Biochemist: The target is an SseB protein N-terminal domain-containing protein from Streptomyces: MSESGAETPAAPQDPVPPEEFVQAARLAPDHWLYLSDPAWQGDGPPPEWAVVGQWRSDSEGEIVEWEDNEDYRPSPEAMGWPEPADDVDRAIQLATTGYGPVEDVTSALARTEVAVLITADGEPVSASASDGTAVVPVFTSPRHLQAAGQLGFERMPVTDLLGRVPSGHHLCLNSTAAVSMVLAVDGLAETLRDAVTPPSATPADG

The starting nanobody, numbered sequentially, is: EVQLVESGGGVVQPGGSLRLSCVASRITSSTLIMAWYRQTPGNQRDWLATIFRSGRSYYADSVKGRFTVSRDNAKNTVYLQMNSLRPEDTALYYCRDAIFDYWGQGTLVTVSS

Computed backbone of the complex, before any changes:
Amino acid sequence: MSESGAETPAAPQDPVPPEEFVQAARLAPDHWLYLSDPAWQGDGPPPEWAVVGQWRSDSEGEIVEWEDNEDYRPSPEAMGWPEPADDVDRAIQLATTGYGPVEDVTSALARTEVAVLITADGEPVSASASDGTAVVPVFTSPRHLQAAGQLGFERMPVTDLLGRVPSGHHLCLNSTAAVSMVLAVDGLAETLRDAVTPPSATPADG
Amino acid sequence: EVQLVESGGGVVQPGGSLRLSCVASRITSSTLIMAWYRQTPGNQRDWLATIFRSGRSYYADSVKGRFTVSRDNAKNTVYLQMNSLRPEDTALYYCRDAIFDYWGQGTLVTVSS
Repeated sequence: MSESGAETPAAPQDPVPPEEFVQAARLAPDHWLYLSDPAWQGDGPPPEWAVVGQWRSDSEGEIVEWEDNEDYRPSPEAMGWPEPADDVDRAIQLATTGYGPVEDVTSALARTEVAVLITADGEPVSASASDGTAVVPVFTSPRHLQAAGQLGFERMPVTDLLGRVPSGHHLCLNSTAAVSMVLAVDGLAETLRDAVTPPSATPADG
Repeated sequence: EVQLVESGGGVVQPGGSLRLSCVASRITSSTLIMAWYRQTPGNQRDWLATIFRSGRSYYADSVKGRFTVSRDNAKNTVYLQMNSLRPEDTALYYCRDAIFDYWGQGTLVTVSS
């Protein structure tokens, strides 16, 4: 990049502001005008992590600068991921981006059956995740299962599967999806039971 | 009016490489968040990679390590470098502007011996 062109006003490399930002800048000179992630729908100012970047208006109300937000966390919508196939898939997408809690994955998983790939002997398939972690692949929807090919499988609640998972293995949820998740099996049975039993059943308030 | 134009598709042998380009209109496309997809007949479009204006990029597991997305902001262009191509990479490849939800027409990649 040539140094001679670095100060040119309205640089060709700056993002084109939408018309509403141009109009807002004229009403708010000498301000930063932020662009929110497409998934943010709150009433107030977006949290810093949901800001894509911001434009600067000068003293005359003209947009003169764009600044990327290095702390921006893109949503599944901003990433361009496909619509989730089911509630577990949705929870995985949200948890991976920080737009939802990991607990939503296990809560959704507790209320569904999974397809587990099986060997010719009827045992769960053992595979490796990209980091070398030993996993048992499972699929929460026909779309993700079919993308794995024409393989043998059984359907069951995850709680029934846990006793059949080999020592040292984790579960790999929806490896054929845009985003998959590896869940540790240690402690998972208790987590799944708690997700089925509503918390309000513990404290009685009358 | 045409907002995004992909190019660079063609026929290559397994193990080969191609570089796709997506030229965006500087009048109508912010190119803040750009993504690549591919589609095989009878299937939904698969997300492959997303690149932000900052250069931060994200990849589907199926292509991580083989595909690289990059951009040239001066040319308002996004690239997809595809290495170690396999027959299953045969598809129509699209780019998308996620802010304005524009799609290009696609460029065909065929990987066969």

Structural biologist: Every structure and binding outcome here comes from computation, and none from measurement.

Biochemist: Would a variant with asparagine in place of Tyr58, in the nanobody's CDR2, bind less well than the starting design?

Structural biologist: Yes, less well, by prediction. Both side chains lie against the target's Met79, but a small polar amide probably covers that greasy methionine less effectively than a ring. Tyrosine stays.

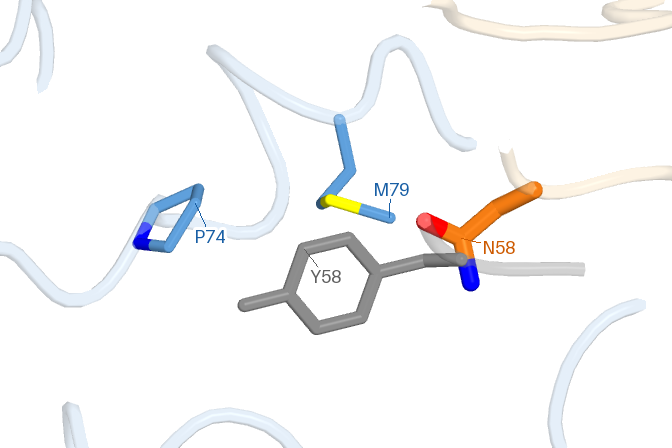
Asparagine in place of Tyr58 near Pro74 and Met79, with the old side chain gray, the new one orange and target residues blue. Each close-up shows one of several predicted models, with close polar atoms joined by dashes; the text follows the consensus of the predictions, so the two can differ.

Biochemist: Does leucine in place of Thr31 in CDR1, with lysine in place of Ser54 in CDR2, undermine what the design does well?

Structural biologist: No, the prediction improves, and this variant becomes the incumbent. Neither original residue holds a steady contact, nor does Leu31. Lys54, however, rests against the target's Asp68 and forms a salt bridge with Glu70. That charge pairing is the likelier explanation, though neither change appears alone.

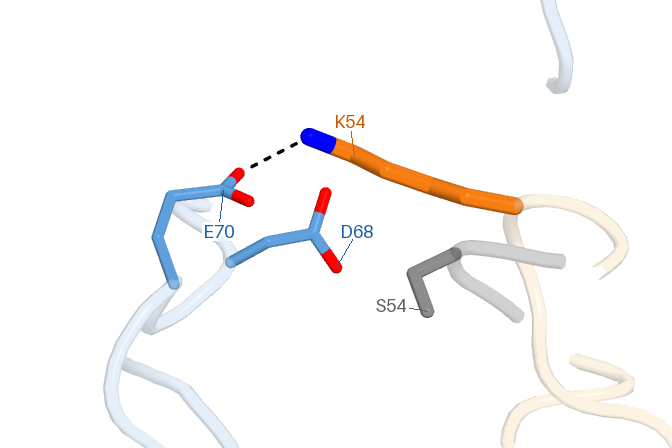
Lysine in place of Ser54, beside the target's Asp68 and Glu70.

Biochemist: Is complex formation favoured or disfavoured by phenylalanine in place of Tyr58?

Structural biologist: Neither, in the model, so the incumbent stands. Phenylalanine keeps the contact with the target's Met79, suggesting that the ring matters and the hydroxyl is dispensable.

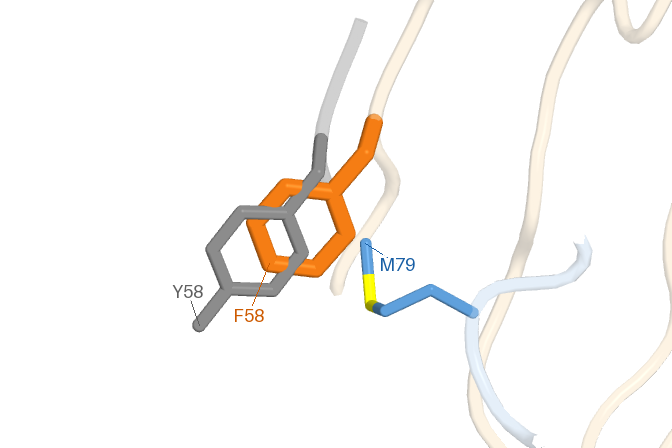
Phenylalanine in place of Tyr58, beside the target's Met79.

Biochemist: Would lysine in place of Arg26, in CDR1, weaken binding?

Structural biologist: No, predicted binding is about the same, and arginine stays. It only grazes the target's Val16 and lysine makes no lasting contact, so little seems to be at stake.

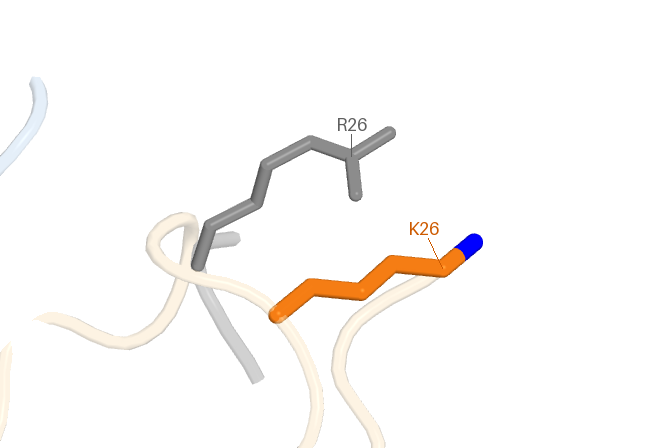
Lysine in place of Arg26, with no target residue near enough to draw.

Biochemist: Do glutamate in place of Arg53 in CDR2 and isoleucine in place of Arg96 in CDR3 undermine the incumbent?

Structural biologist: Yes, severely: the prediction no longer settles on a reliable complex. Arg53 normally hydrogen-bonds to the target's Gln13 backbone, lies against Pro15 and pairs with Asp68, while the nanobody's Arg96 merely brushes Glu77 and Gly80. Putting a negative charge near Asp68 is the main suspect, but the changes cannot be separated. Both are dropped.

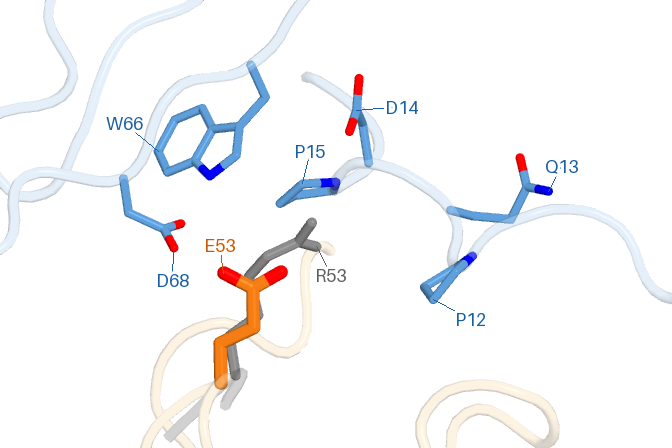
Glutamate in place of Arg53, near the target's Gln13, Pro15 and Asp68.

Biochemist: Is complex formation favoured by tyrosine in place of Arg96 and leucine in place of Phe100, both in CDR3?

Structural biologist: It is predicted to be disfavoured, so neither is kept. Neither new residue touches the target steadily. Losing Phe100's ring against the target's Pro18 may be the cost, although losing the charge at 96 could also matter.

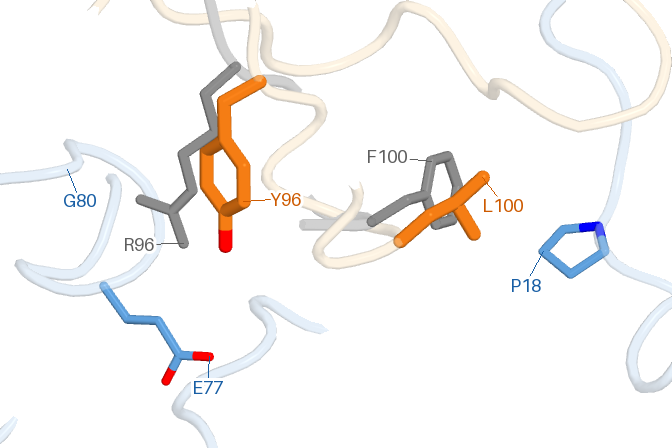
Tyrosine in place of Arg96 and leucine in place of Phe100, with the target's Pro18, Glu77 and Gly80.

Biochemist: Would threonine in place of Ala98, in CDR3, bind less well?

Structural biologist: No, it is predicted to bind better, and becomes the incumbent. Threonine keeps alanine's contact with the target's Ala78 and adds a hydrogen bond to its backbone, so a compact side chain with a hydroxyl appears well suited. The nanobody's Ile99 and Phe100 also gain contact with the target's Leu35.

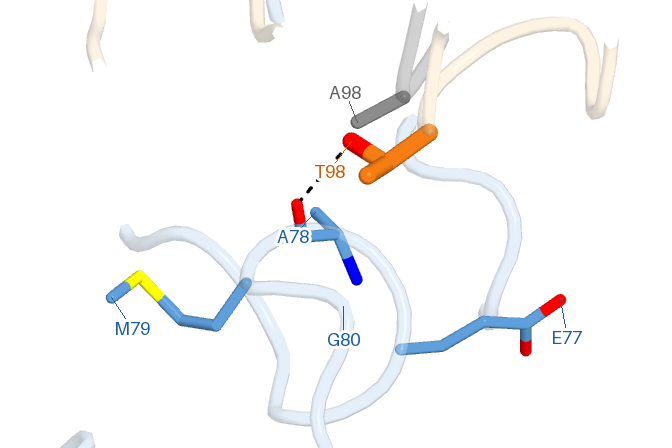
Threonine in place of Ala98, beside the target's Glu77 through Gly80.

Biochemist: Does arginine in place of Ala35 in CDR1, with leucine in place of Thr98, undermine that?

Structural biologist: Yes, the modelled complex is far worse, and both are rejected. Arg35 bonds to the backbone of the target's Glu77 and Ala78, where alanine had no steady contact. But Leu98 loses threonine's hydrogen bond, the nanobody shifts, and its framework Tyr37 lets go of the target's Gly80. The new bonds apparently cannot repay those losses.

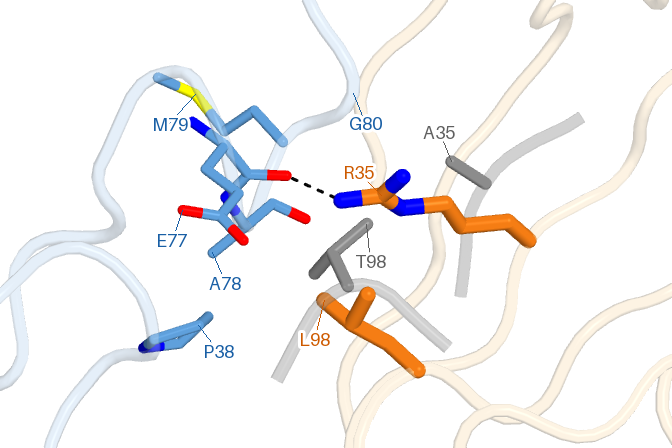
Arginine in place of Ala35 and leucine in place of Thr98, near the target's Pro38 and Glu77 through Gly80.

Biochemist: Is complex formation favoured or disfavoured by tyrosine alone in place of Ala35?

Structural biologist: Neither, by prediction, so alanine remains. Tyr35 bonds to the target's Ala78 backbone and lies along Ala78, Met79 and Gly80, but the nanobody's Thr98 loses its hold on Ala78. Bulk is tolerated here, yet seems to trade one contact for another.

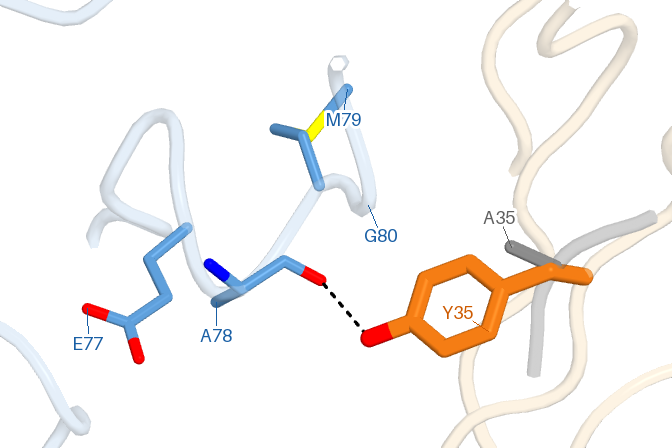
Tyrosine in place of Ala35, beside the target's Glu77 through Gly80.

Biochemist: Would lysine in place of Ser30 in CDR1, with glycine in place of Thr98, bind less well?

Structural biologist: Yes, predicted binding falls, and the incumbent stays. Where serine skims the target's Pro15 and Val16, lysine lies along Gln13 through Pro15 and pairs with Asp68. However, glycine gives up the bond to Ala78, and the nanobody's Arg53 loses its bond to Gln13. Those losses may outweigh the added salt bridge.

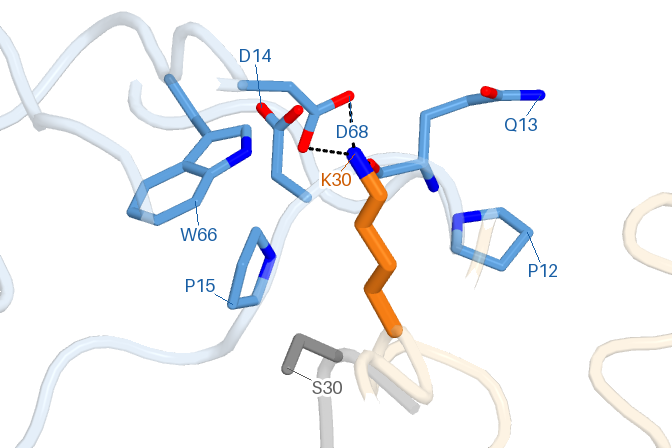
Lysine in place of Ser30 near the target's Gln13, Pro15 and Asp68, with the old binder overlaid on the new pose.

Biochemist: Do isoleucine in place of Ser29, in CDR1, and histidine in place of Arg53 undermine the incumbent?

Structural biologist: Yes, the prediction worsens, and neither carries forward. Position 29 loses only a glancing contact with the target's Val16. Histidine, shorter and mostly uncharged, keeps neither of arginine's bonds to Gln13 and Asp68, which probably matters more. The nanobody also moves, taking its Leu32 off the target's Pro15 and Trp66.

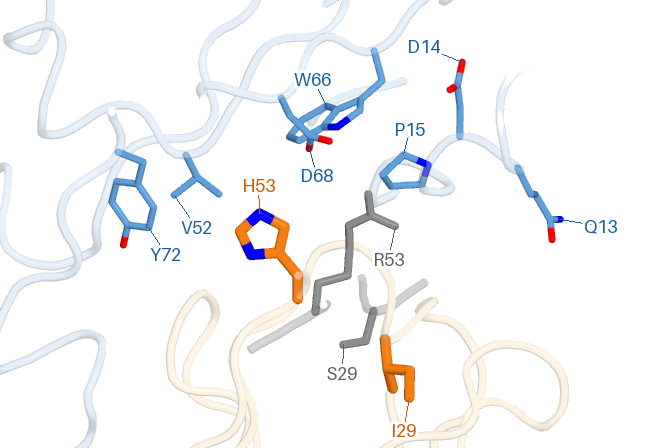
Histidine in place of Arg53 and isoleucine in place of Ser29, with the target's Gln13, Pro15, Asp68 and Tyr72.

Biochemist: Is complex formation favoured by leucine in place of Phe52, in CDR2, together with phenylalanine in place of Tyr58?

Structural biologist: It is favoured in the model, giving a new incumbent. The pose shifts, with Leu52 keeping the target's Pro74 but leaving Met79, which Phe58 still covers. Since Phe58 alone is neutral, leucine or the combination probably accounts for the gain, though the contacts don't reveal why.

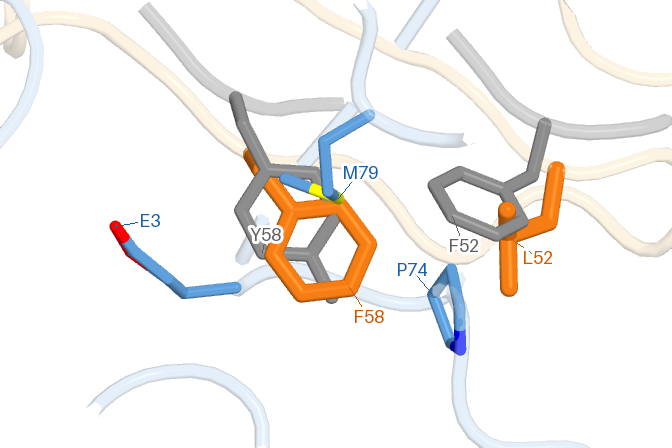
Leucine in place of Phe52 and phenylalanine in place of Tyr58, near the target's Pro74 and Met79.

Biochemist: Would leucine in place of Ile51, in CDR2, bind less well?

Structural biologist: No, about equally in the prediction, so isoleucine stays. Neither engages the target steadily, and although the pose moves, the contacts gained and lost elsewhere seem to balance.

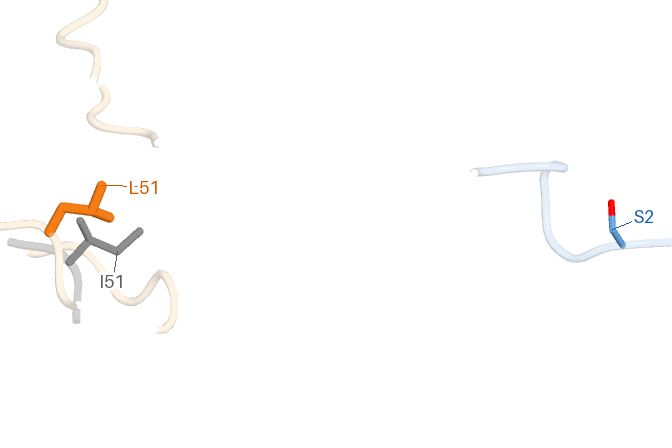
Leucine in place of Ile51, with the target's Ser2.

Biochemist: Do lysine in place of Ile33 in CDR1 and valine in place of Asp101 in CDR3 undermine the incumbent?

Structural biologist: Yes, drastically: no trustworthy complex is predicted, and both are discarded. Ile33 sits against the target's Tyr72 and Ala78, a largely nonpolar patch where a charge is probably costly. Asp101 has no steady target contact, but could matter to its own loop's shape.

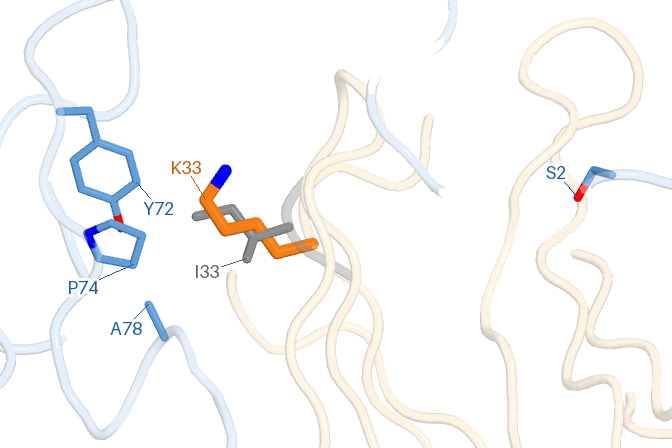
Lysine in place of Ile33, near the target's Tyr72, Pro74 and Ala78.

Biochemist: Is complex formation favoured by valine in place of Ser29 and phenylalanine in place of Leu32, both in CDR1?

Structural biologist: The computed outcome is about level, so the incumbent holds. Valine loses serine's faint contact with the target's Val16. In a shifted pose, Phe32 keeps leucine's partners, Pro15 and Trp66, and adds the target's Leu35 and Trp55, without evident benefit.

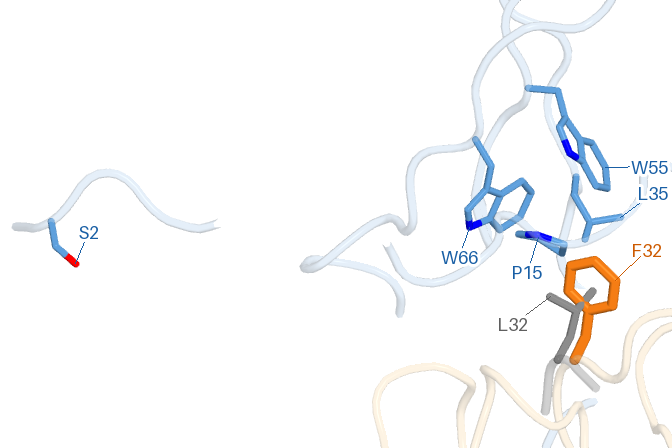
Phenylalanine in place of Leu32, among the target's Pro15, Leu35, Trp55 and Trp66.

Biochemist: Would tyrosine in place of Thr50 and aspartate in place of Arg56, both in CDR2, bind less well?

Structural biologist: Yes, far less well by prediction, and neither is kept. Tyr50 still touches the target's Met79 but loses threonine's bond to its backbone, and Asp56 loses arginine's light contact with Tyr72. The pose shifts, pulling the nanobody's Leu52 off Pro74 and Phe58 off Met79. Crowding by tyrosine is plausible, though the charge reversal may contribute.

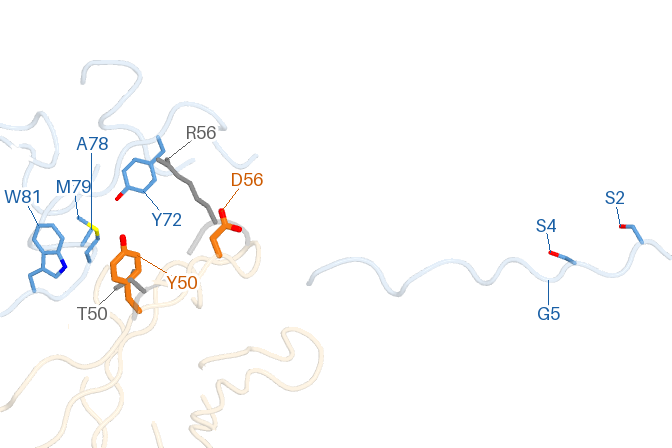
Tyrosine in place of Thr50 and aspartate in place of Arg56, near the target's Tyr72, Ala78, Met79 and Trp81.

Biochemist: Which design comes out best?

Structural biologist: The one carrying Leu31, Leu52, Lys54, Phe58 and Thr98, which has a confidently modelled interface and is predicted to bind far better than the start: EVQLVESGGGVVQPGGSLRLSCVASRITSSLLIMAWYRQTPGNQRDWLATILRKGRSFYADSVKGRFTVSRDNAKNTVYLQMNSLRPEDTALYYCRDTIFDYWGQGTLVTVSS

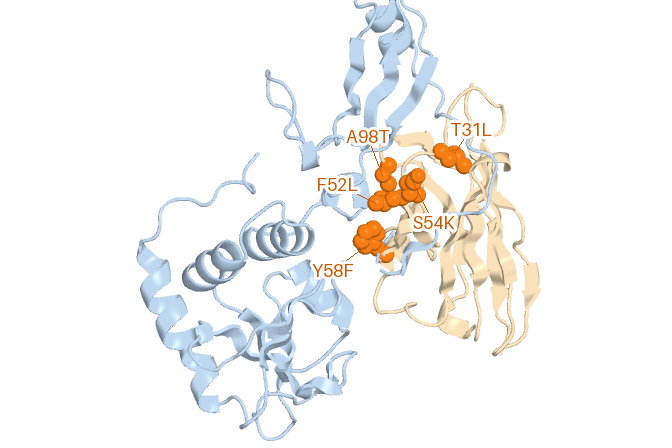
The final complex, with the target pale blue, the binder pale orange and side chains that differ from the start as orange spheres.

Biochemist: What does this target want from a binder?

Structural biologist: The predictions favour hydrogen bonds to the target's backbone from Ala78 through Gly80, supplied by the nanobody's Thr98, Thr50, Trp47 and Tyr37. Around these they favour nonpolar packing: a ring at 58 on the target's Met79, Leu52 on Pro74, Ile33 on Tyr72 and Ala78, leucine or phenylalanine at 32 on Pro15 and Trp66, and Phe100 on Pro18. The target's acidic Asp68 and Glu70 suit long, positive side chains, here Arg53 and Lys54.

They disfavour asparagine at 58 and, judging only from paired changes, replacing Arg53, putting a charge at 33, enlarging Thr50 or losing the hydroxyl at 98. Extra contacts appear to offer little when they displace existing backbone hydrogen bonds.